Engineer: The target is an assimilatory nitrite reductase subunit, possibly just one domain of it: MTTHTSYSFVEAGTLQDYMPRLGKIVHIGQKEIAVFRLSDDRVFALNNQSPHKKGGPLCEGMISGHYLFDPLYDWKIDLTTGLVQAPDSGQVRTYPVLVEDNKVRIGFPAET

The starting nanobody, numbered sequentially along its chain, is: QVQLQESGGGLVQAGGSLRLSCAASGSISGFIYTDWDRQAPGKQRELVATIYLSGGTEYADSVKGRFTISRDNAKNTVYLQMNSLKPEDTAVYYCNAVEAVPDRGYQVYWGQGTQVTVSS

In silico complex, binder last:
């Protein structure tokens, strides 16, 4: 639940727009966001850029539980934090997601 | 509930230094990342620096090499060391943080801002 901050939430479709366990790219401004719907209908949003030094997209990664497996390097990423799990290291930026009344919204720091 | 309070702003001559502090009223060890943003009059908010839970850092090109973000978990404080300040750095600086709440969502924290004014 978002606190009383000035975070700005942008409409990103409805829950039915996202197939379970299949990543989808959402474009918000200049950002390319990988969005994942889990089997239990939790939704996570992260930068569509692997934290691996060689980069690459994350949207085609496999989902198991709340983990995303990087499709190019097979790094295990905790979707709740964006942390790469041992033995690898790194972190991908995650974005808050609200799902209310079947609507998906992605949070960004608000302006003034 | 954790609250963030920025401090360390003020008036400084070009070429000078300031260290901003973002003090939390509780533990910061669960913050998955913390940002410093800034907003100058008439401009859009700009992400300045990020420190991740992993220890990784990122900087805007306009401040790279001059600014350093760091954190001290024992003091529950995130810092922004600002060196070689320019008039273009004049802005209100805000810290914000995201804490993951596993299986229940997330928590966003946002400070009230501190003014930095750089004169020539």

Analyst: Every structure and outcome here is a computed prediction, with no lab measurement behind it.

Engineer: The first candidate is S54R+D103G. Should I worry about binding?

Analyst: Yes, it is predicted to worsen sharply. The binder's Ser54, in CDR2, hydrogen-bonds through its backbone to target Gln91, while Asp103 in CDR3 only grazes target Arg42. The candidate has no reliable pose, and neither edit can be singled out.

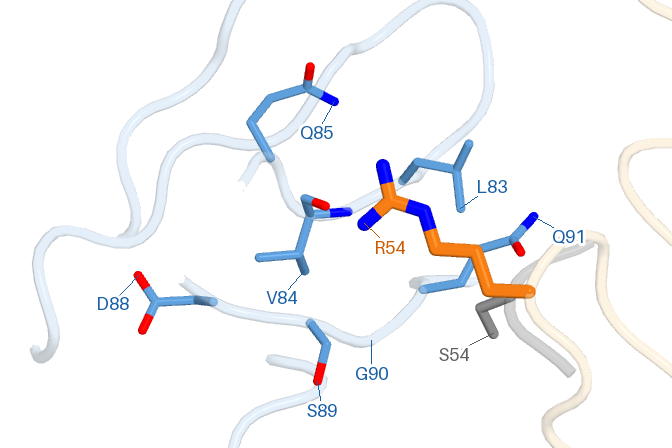
S54R overlaid on the earlier pose near target Gly90 and Gln91, with the old side chain gray, the new one orange and target residues blue. The close-ups each come from a single predicted structure, whose polar contacts are dashed; the text goes by what most predictions agree on, which may be fewer bonds.

Engineer: What consequence does I32Y have?

Analyst: Predicted binding becomes much weaker. Ile32 in CDR1 rests against target Thr81, and its backbone bonds to target Gln91. With tyrosine, the binder finds no convincing placement, perhaps because the ring is too bulky.

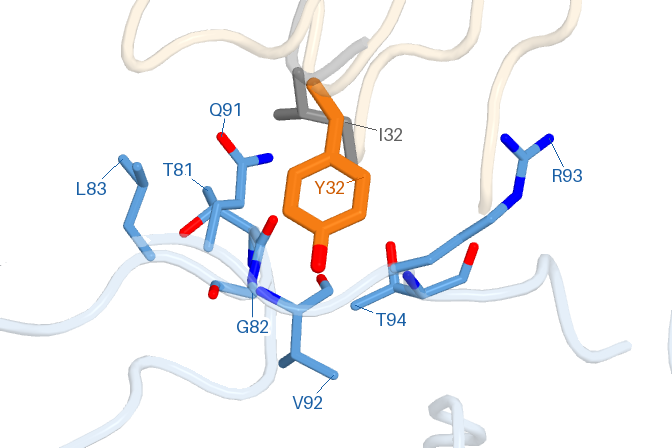
I32Y overlaid on the earlier pose, beside target Thr81 and Gln91.

Engineer: What does Y33W do to the strength of the complex?

Analyst: It greatly weakens the modelled complex. Tyr33 in CDR1 lies against the target's Arg93 and Thr94 and hydrogen-bonds to the Thr94 backbone. Tryptophan is larger and lacks the hydroxyl, either of which might explain why no dependable pose emerges.

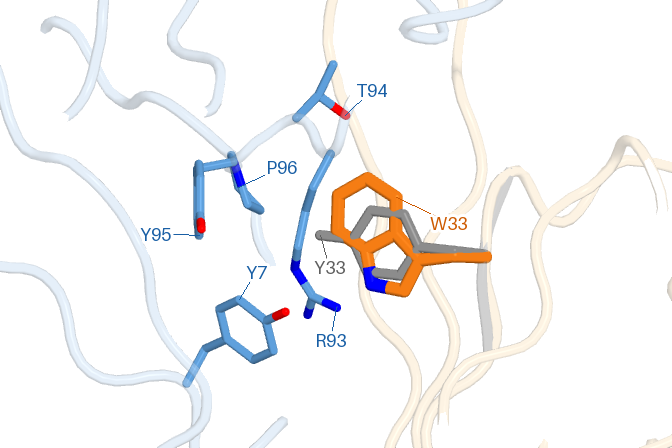
Y33W overlaid on the earlier pose, near target Arg93 and Thr94.

Engineer: With Y52F+S54V, would the binder hold on more firmly?

Analyst: No, the expected hold is far looser. Tyr52 in CDR2 leans on target Gln91 and Arg93, close to Ser54's backbone bond. Both edits remove a hydroxyl beside polar target residues, but with the pose uncertain, the cause stays open.

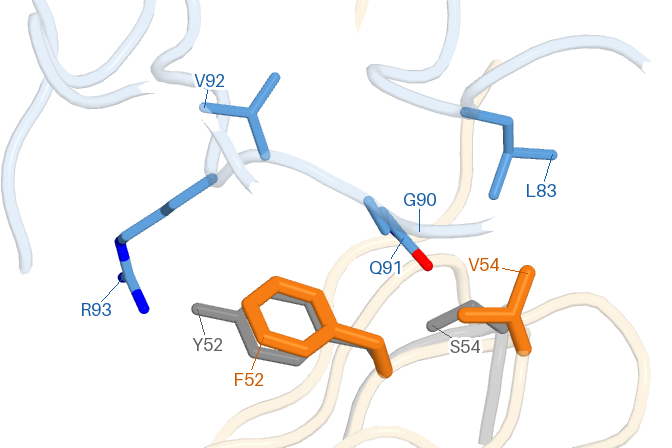
Y52F+S54V near target Gly90, Gln91 and Arg93.

Engineer: Is I32L+Y106R a concern?

Analyst: Yes, predicted binding falls steeply. Leucine moves the branch point of the side chain touching target Thr81, and arginine replaces a CDR3 ring lying on target Pro96. No trustworthy pose remains to separate their effects.

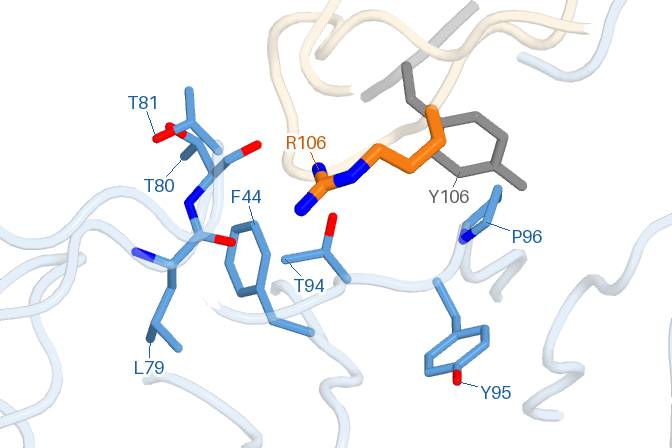
Y106R overlaid on the earlier pose, near target Thr80 and Pro96.

Engineer: How does G56D+R104P affect binding?

Analyst: Predicted binding becomes stronger, making this the best design so far. Neither Gly56 in CDR2 nor Arg104 in CDR3 had a consistent target contact. Now Asp56 brushes target Gly90 and Gln91, and Pro104 brushes target Val97. Such light contacts explain little. Both edits could restrict loop flexibility, but neither earns the credit alone.

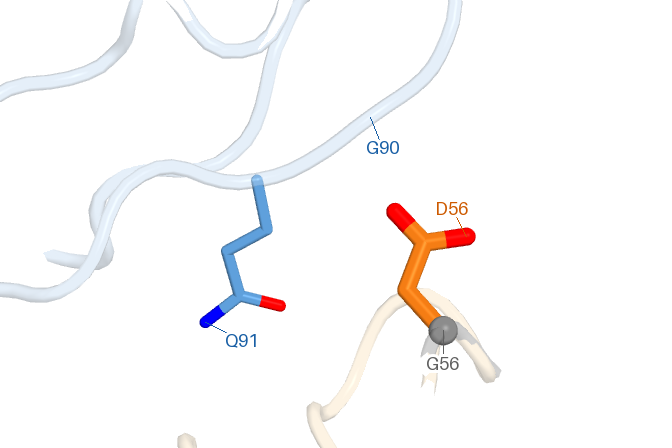
G56D beside target Gly90 and Gln91.

Engineer: On that background, what does V108I do to the complex?

Analyst: It strengthens the modelled complex and joins G56D+R104P in the best design so far. Val108 in CDR3 touched target Tyr7; isoleucine keeps that and reaches target Phe9 and Pro96. Its extra carbon probably fills out this hydrophobic patch. The binder's Asn96 also settles against target Ser6.

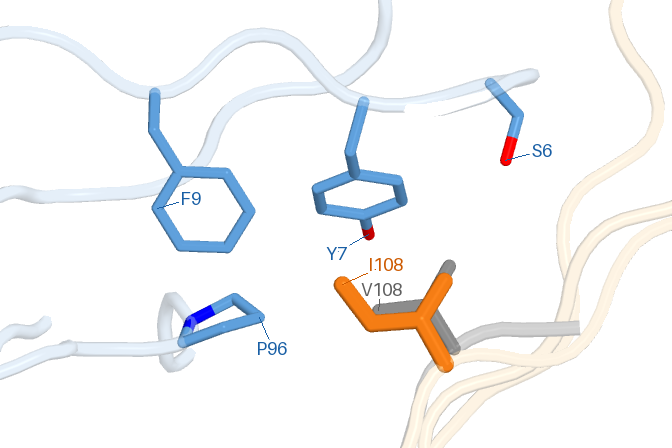
V108I among target Tyr7, Phe9 and Pro96.

Engineer: Would Y33R+Q107E give a firmer grip?

Analyst: No, a much weaker one is predicted, with no credible pose. Tyr33 by now also hydrogen-bonds to target Tyr7, whereas Gln107 in CDR3 has no lasting contact. Arginine would replace the ring with a positive charge beside target Arg93, a plausible problem, though Q107E may contribute.

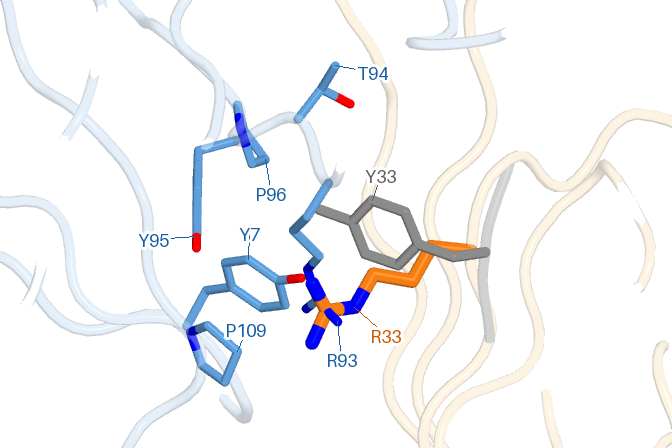
Y33R overlaid on the earlier pose, near target Tyr7, Arg93 and Thr94.

Engineer: Should Y106Q worry me?

Analyst: Yes, binding is predicted to worsen. Glutamine still touches target Pro96 and adds a hydrogen bond to target Thr94. Aromatic rings stack well on proline, and the new bond apparently cannot replace that fit.

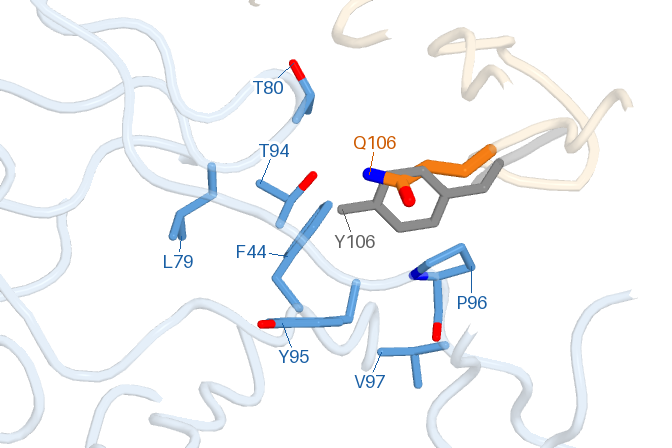
Y106Q near target Thr94 and Pro96.

Engineer: What follows from Y106R alone?

Analyst: Expected binding becomes much weaker. Arginine keeps the contact with target Pro96, adds one with Thr80, and bonds to the target backbone at Leu79 and Thr80. The contacts alone don't explain the drop; losing the ring and confining a flexible, charged chain may outweigh them.

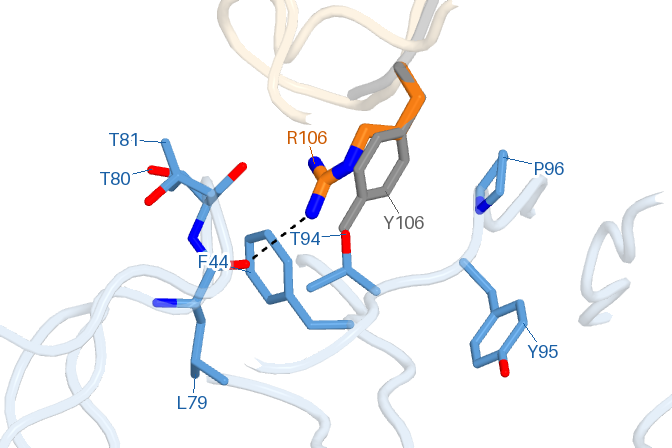
Y106R near target Leu79, Thr80 and Pro96.

Engineer: What does Y52R+A100L do to the complex's strength?

Analyst: It weakens it severely in the prediction, leaving the placement unresolved. Tyr52 lay against target Gln91 and Arg93, and Ala100 in CDR3 skimmed target Thr80 and Thr81. Repulsion from target Arg93 or crowding by leucine could be responsible.

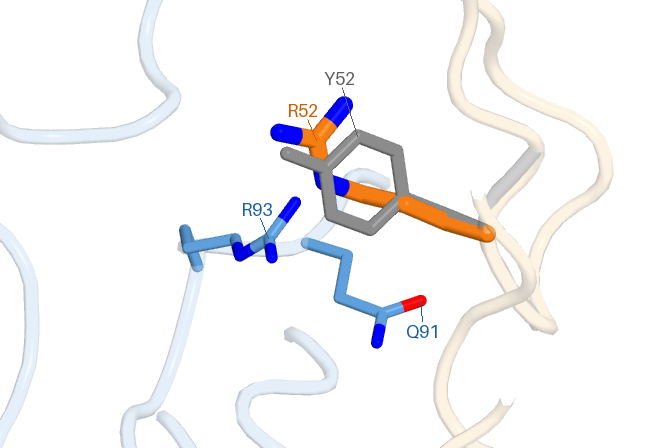
Y52R overlaid on the earlier pose, beside target Gln91 and Arg93.

Engineer: Would the binder hold more tightly with Y106T?

Analyst: No, less tightly, as modelled. Short threonine hardly reaches target Pro96, where tyrosine sat snugly. Together with glutamine and arginine, this suggests the spot favors a broad ring.

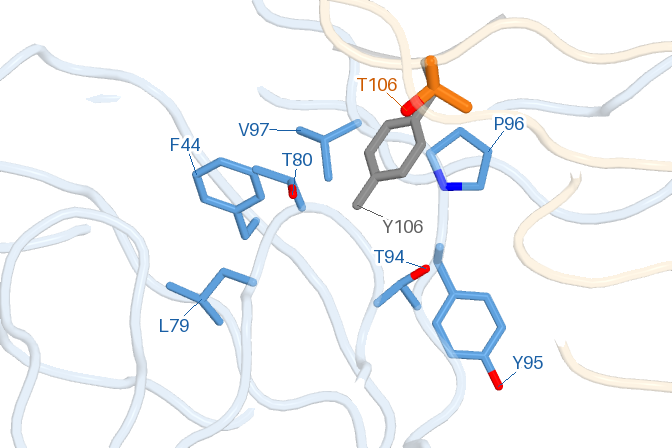
Y106T near target Pro96.

Engineer: Is S54M a risk to binding?

Analyst: Yes, a large loss is predicted. In the best design so far, Ser54 nestles against target Gly90 while keeping its backbone bond to target Gln91. Methionine yields no reliable pose, so this close approach may need a small side chain.

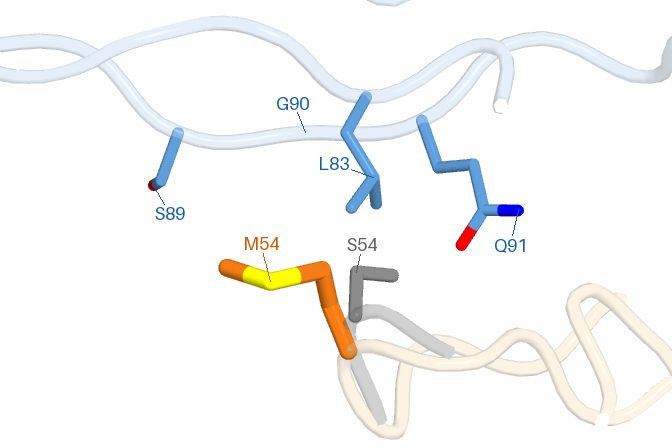
S54M near target Gly90 and Gln91.

Engineer: What is the consequence of Y33F+P104V?

Analyst: Computed binding becomes weaker. Phe33 stays against target Arg93 but loses the hydrogen bonds to target Tyr7 and Thr94, along with the packing on Thr94. The binder's Thr50 loses its bond to target Arg93, while Tyr106 gains one to the target's Thr80 backbone. Neither proline nor valine at 104 has a persistent contact here. I suspect the missing hydroxyl, but a change in loop shape could matter too.

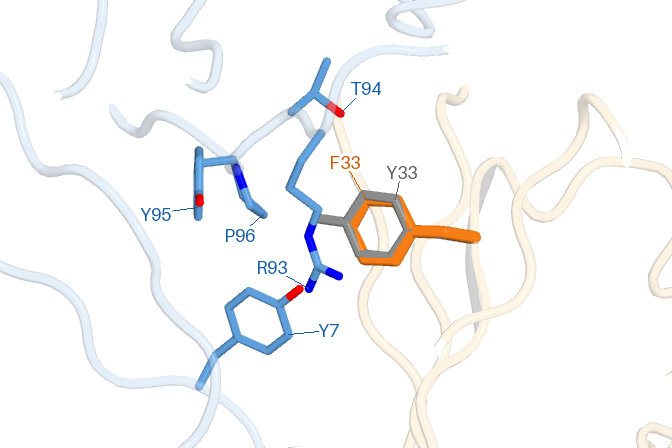
Y33F near target Tyr7, Arg93 and Thr94.

Engineer: What does S54R do by itself?

Analyst: It greatly weakens the predicted complex. Arginine lies along target Leu83 and bonds to the target backbone at Val84 and Gly90, but the backbone bond to target Gln91 disappears. A long side chain seems to pull the loop off that anchor, consistent with methionine's result.

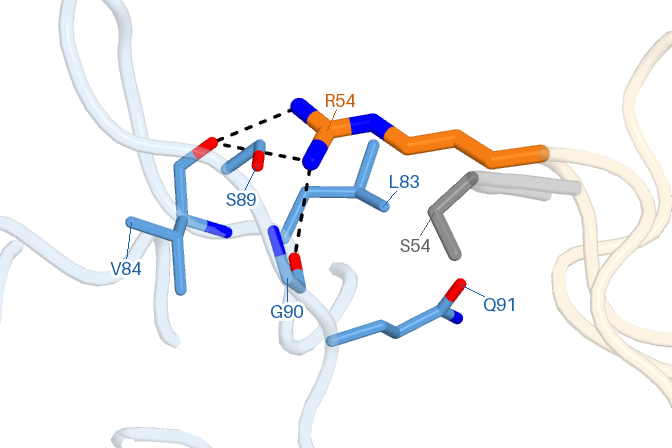
S54R near target Leu83, Val84, Gly90 and Gln91.

Engineer: Would I32V make the hold firmer?

Analyst: No, it is predicted to be about as firm, so Ile32 stays. Valine keeps both the contact with target Thr81 and the backbone bond to target Gln91. Like isoleucine, it branches next to the backbone, a shape that may suit this spot.

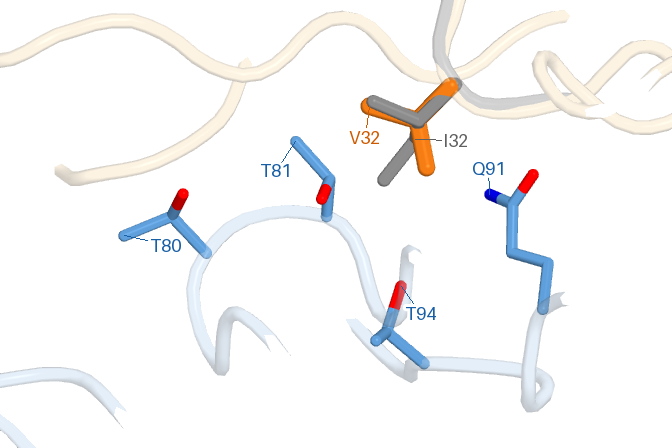
I32V beside target Thr81 and Gln91.

Engineer: Should I be uneasy about D35I+D56Y?

Analyst: Yes, predicted binding drops heavily. Asp35 in CDR1 forms a salt bridge with target Arg93; isoleucine gives that up and touches target Pro109. Tyr56 only grazes target Gln91, much as aspartate did. The binder's Ile32, Leu53 and Ser54 all lose their backbone bonds to Gln91, despite new bonds from Tyr52 to target Arg93 and from Ser54 to Gln91. The lost charge pair is a likely cause, though the edits aren't separated.

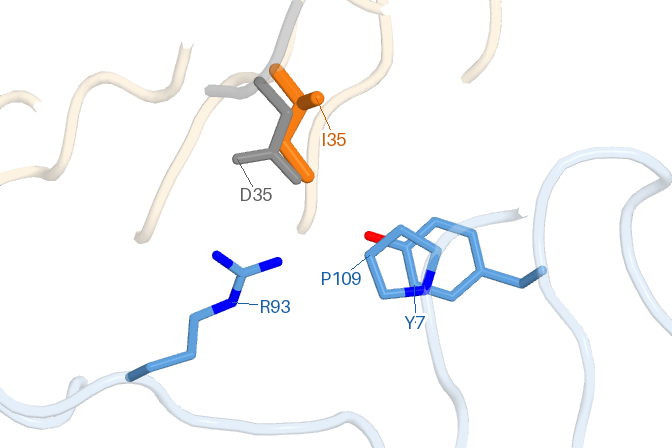
D35I near target Arg93 and Pro109.

Engineer: Which design comes out best overall?

Analyst: The one carrying G56D+R104P+V108I, with a confidently modelled interface and far better predicted binding than the start: QVQLQESGGGLVQAGGSLRLSCAASGSISGFIYTDWDRQAPGKQRELVATIYLSGDTEYADSVKGRFTISRDNAKNTVYLQMNSLKPEDTAVYYCNAVEAVPDPGYQIYWGQGTQVTVSS

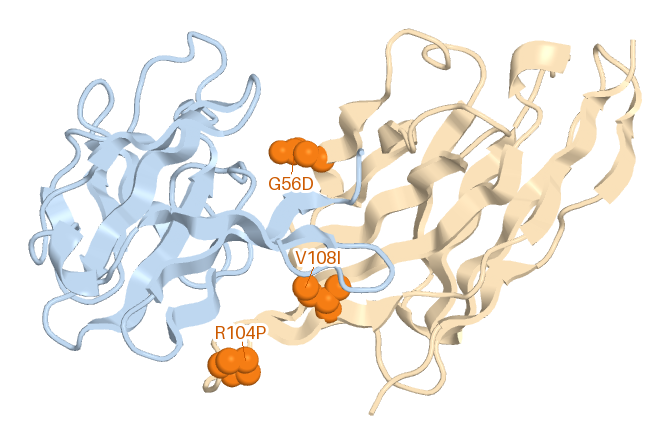
The whole final complex, with the target pale blue, the binder pale orange and side chains that differ from the start as orange spheres.

Engineer: So what does this target want from a binder?

Analyst: The predictions favor keeping the network around target Gln91 and Arg93. Gln91 takes backbone bonds from binder positions 32, 53 and 54, with isoleucine or valine preferred at 32 and small serine at 54. Arg93 meets the negative charge of binder Asp35, a hydrogen bond from Thr50, and the rings of Tyr33 and Tyr52. Tyr33 also bonds to target Tyr7 and Thr94.

On the hydrophobic patch of target Tyr7, Phe9 and Pro96, they favor binder Ile108 alongside Val98, with the Tyr106 ring on Pro96. The binder's Asn96 and framework residues Gln44, Arg45 and Trp110 cover the target's chain ends. Asp56 and Pro104 help as a pair, for uncertain reasons.

The predictions argue against bulk at binder positions 32, 33 and 54, and against trading the ring at 106 for extra hydrogen bonds. From combined edits, they more tentatively discourage placing positive charge beside target Arg93 or removing its salt bridge.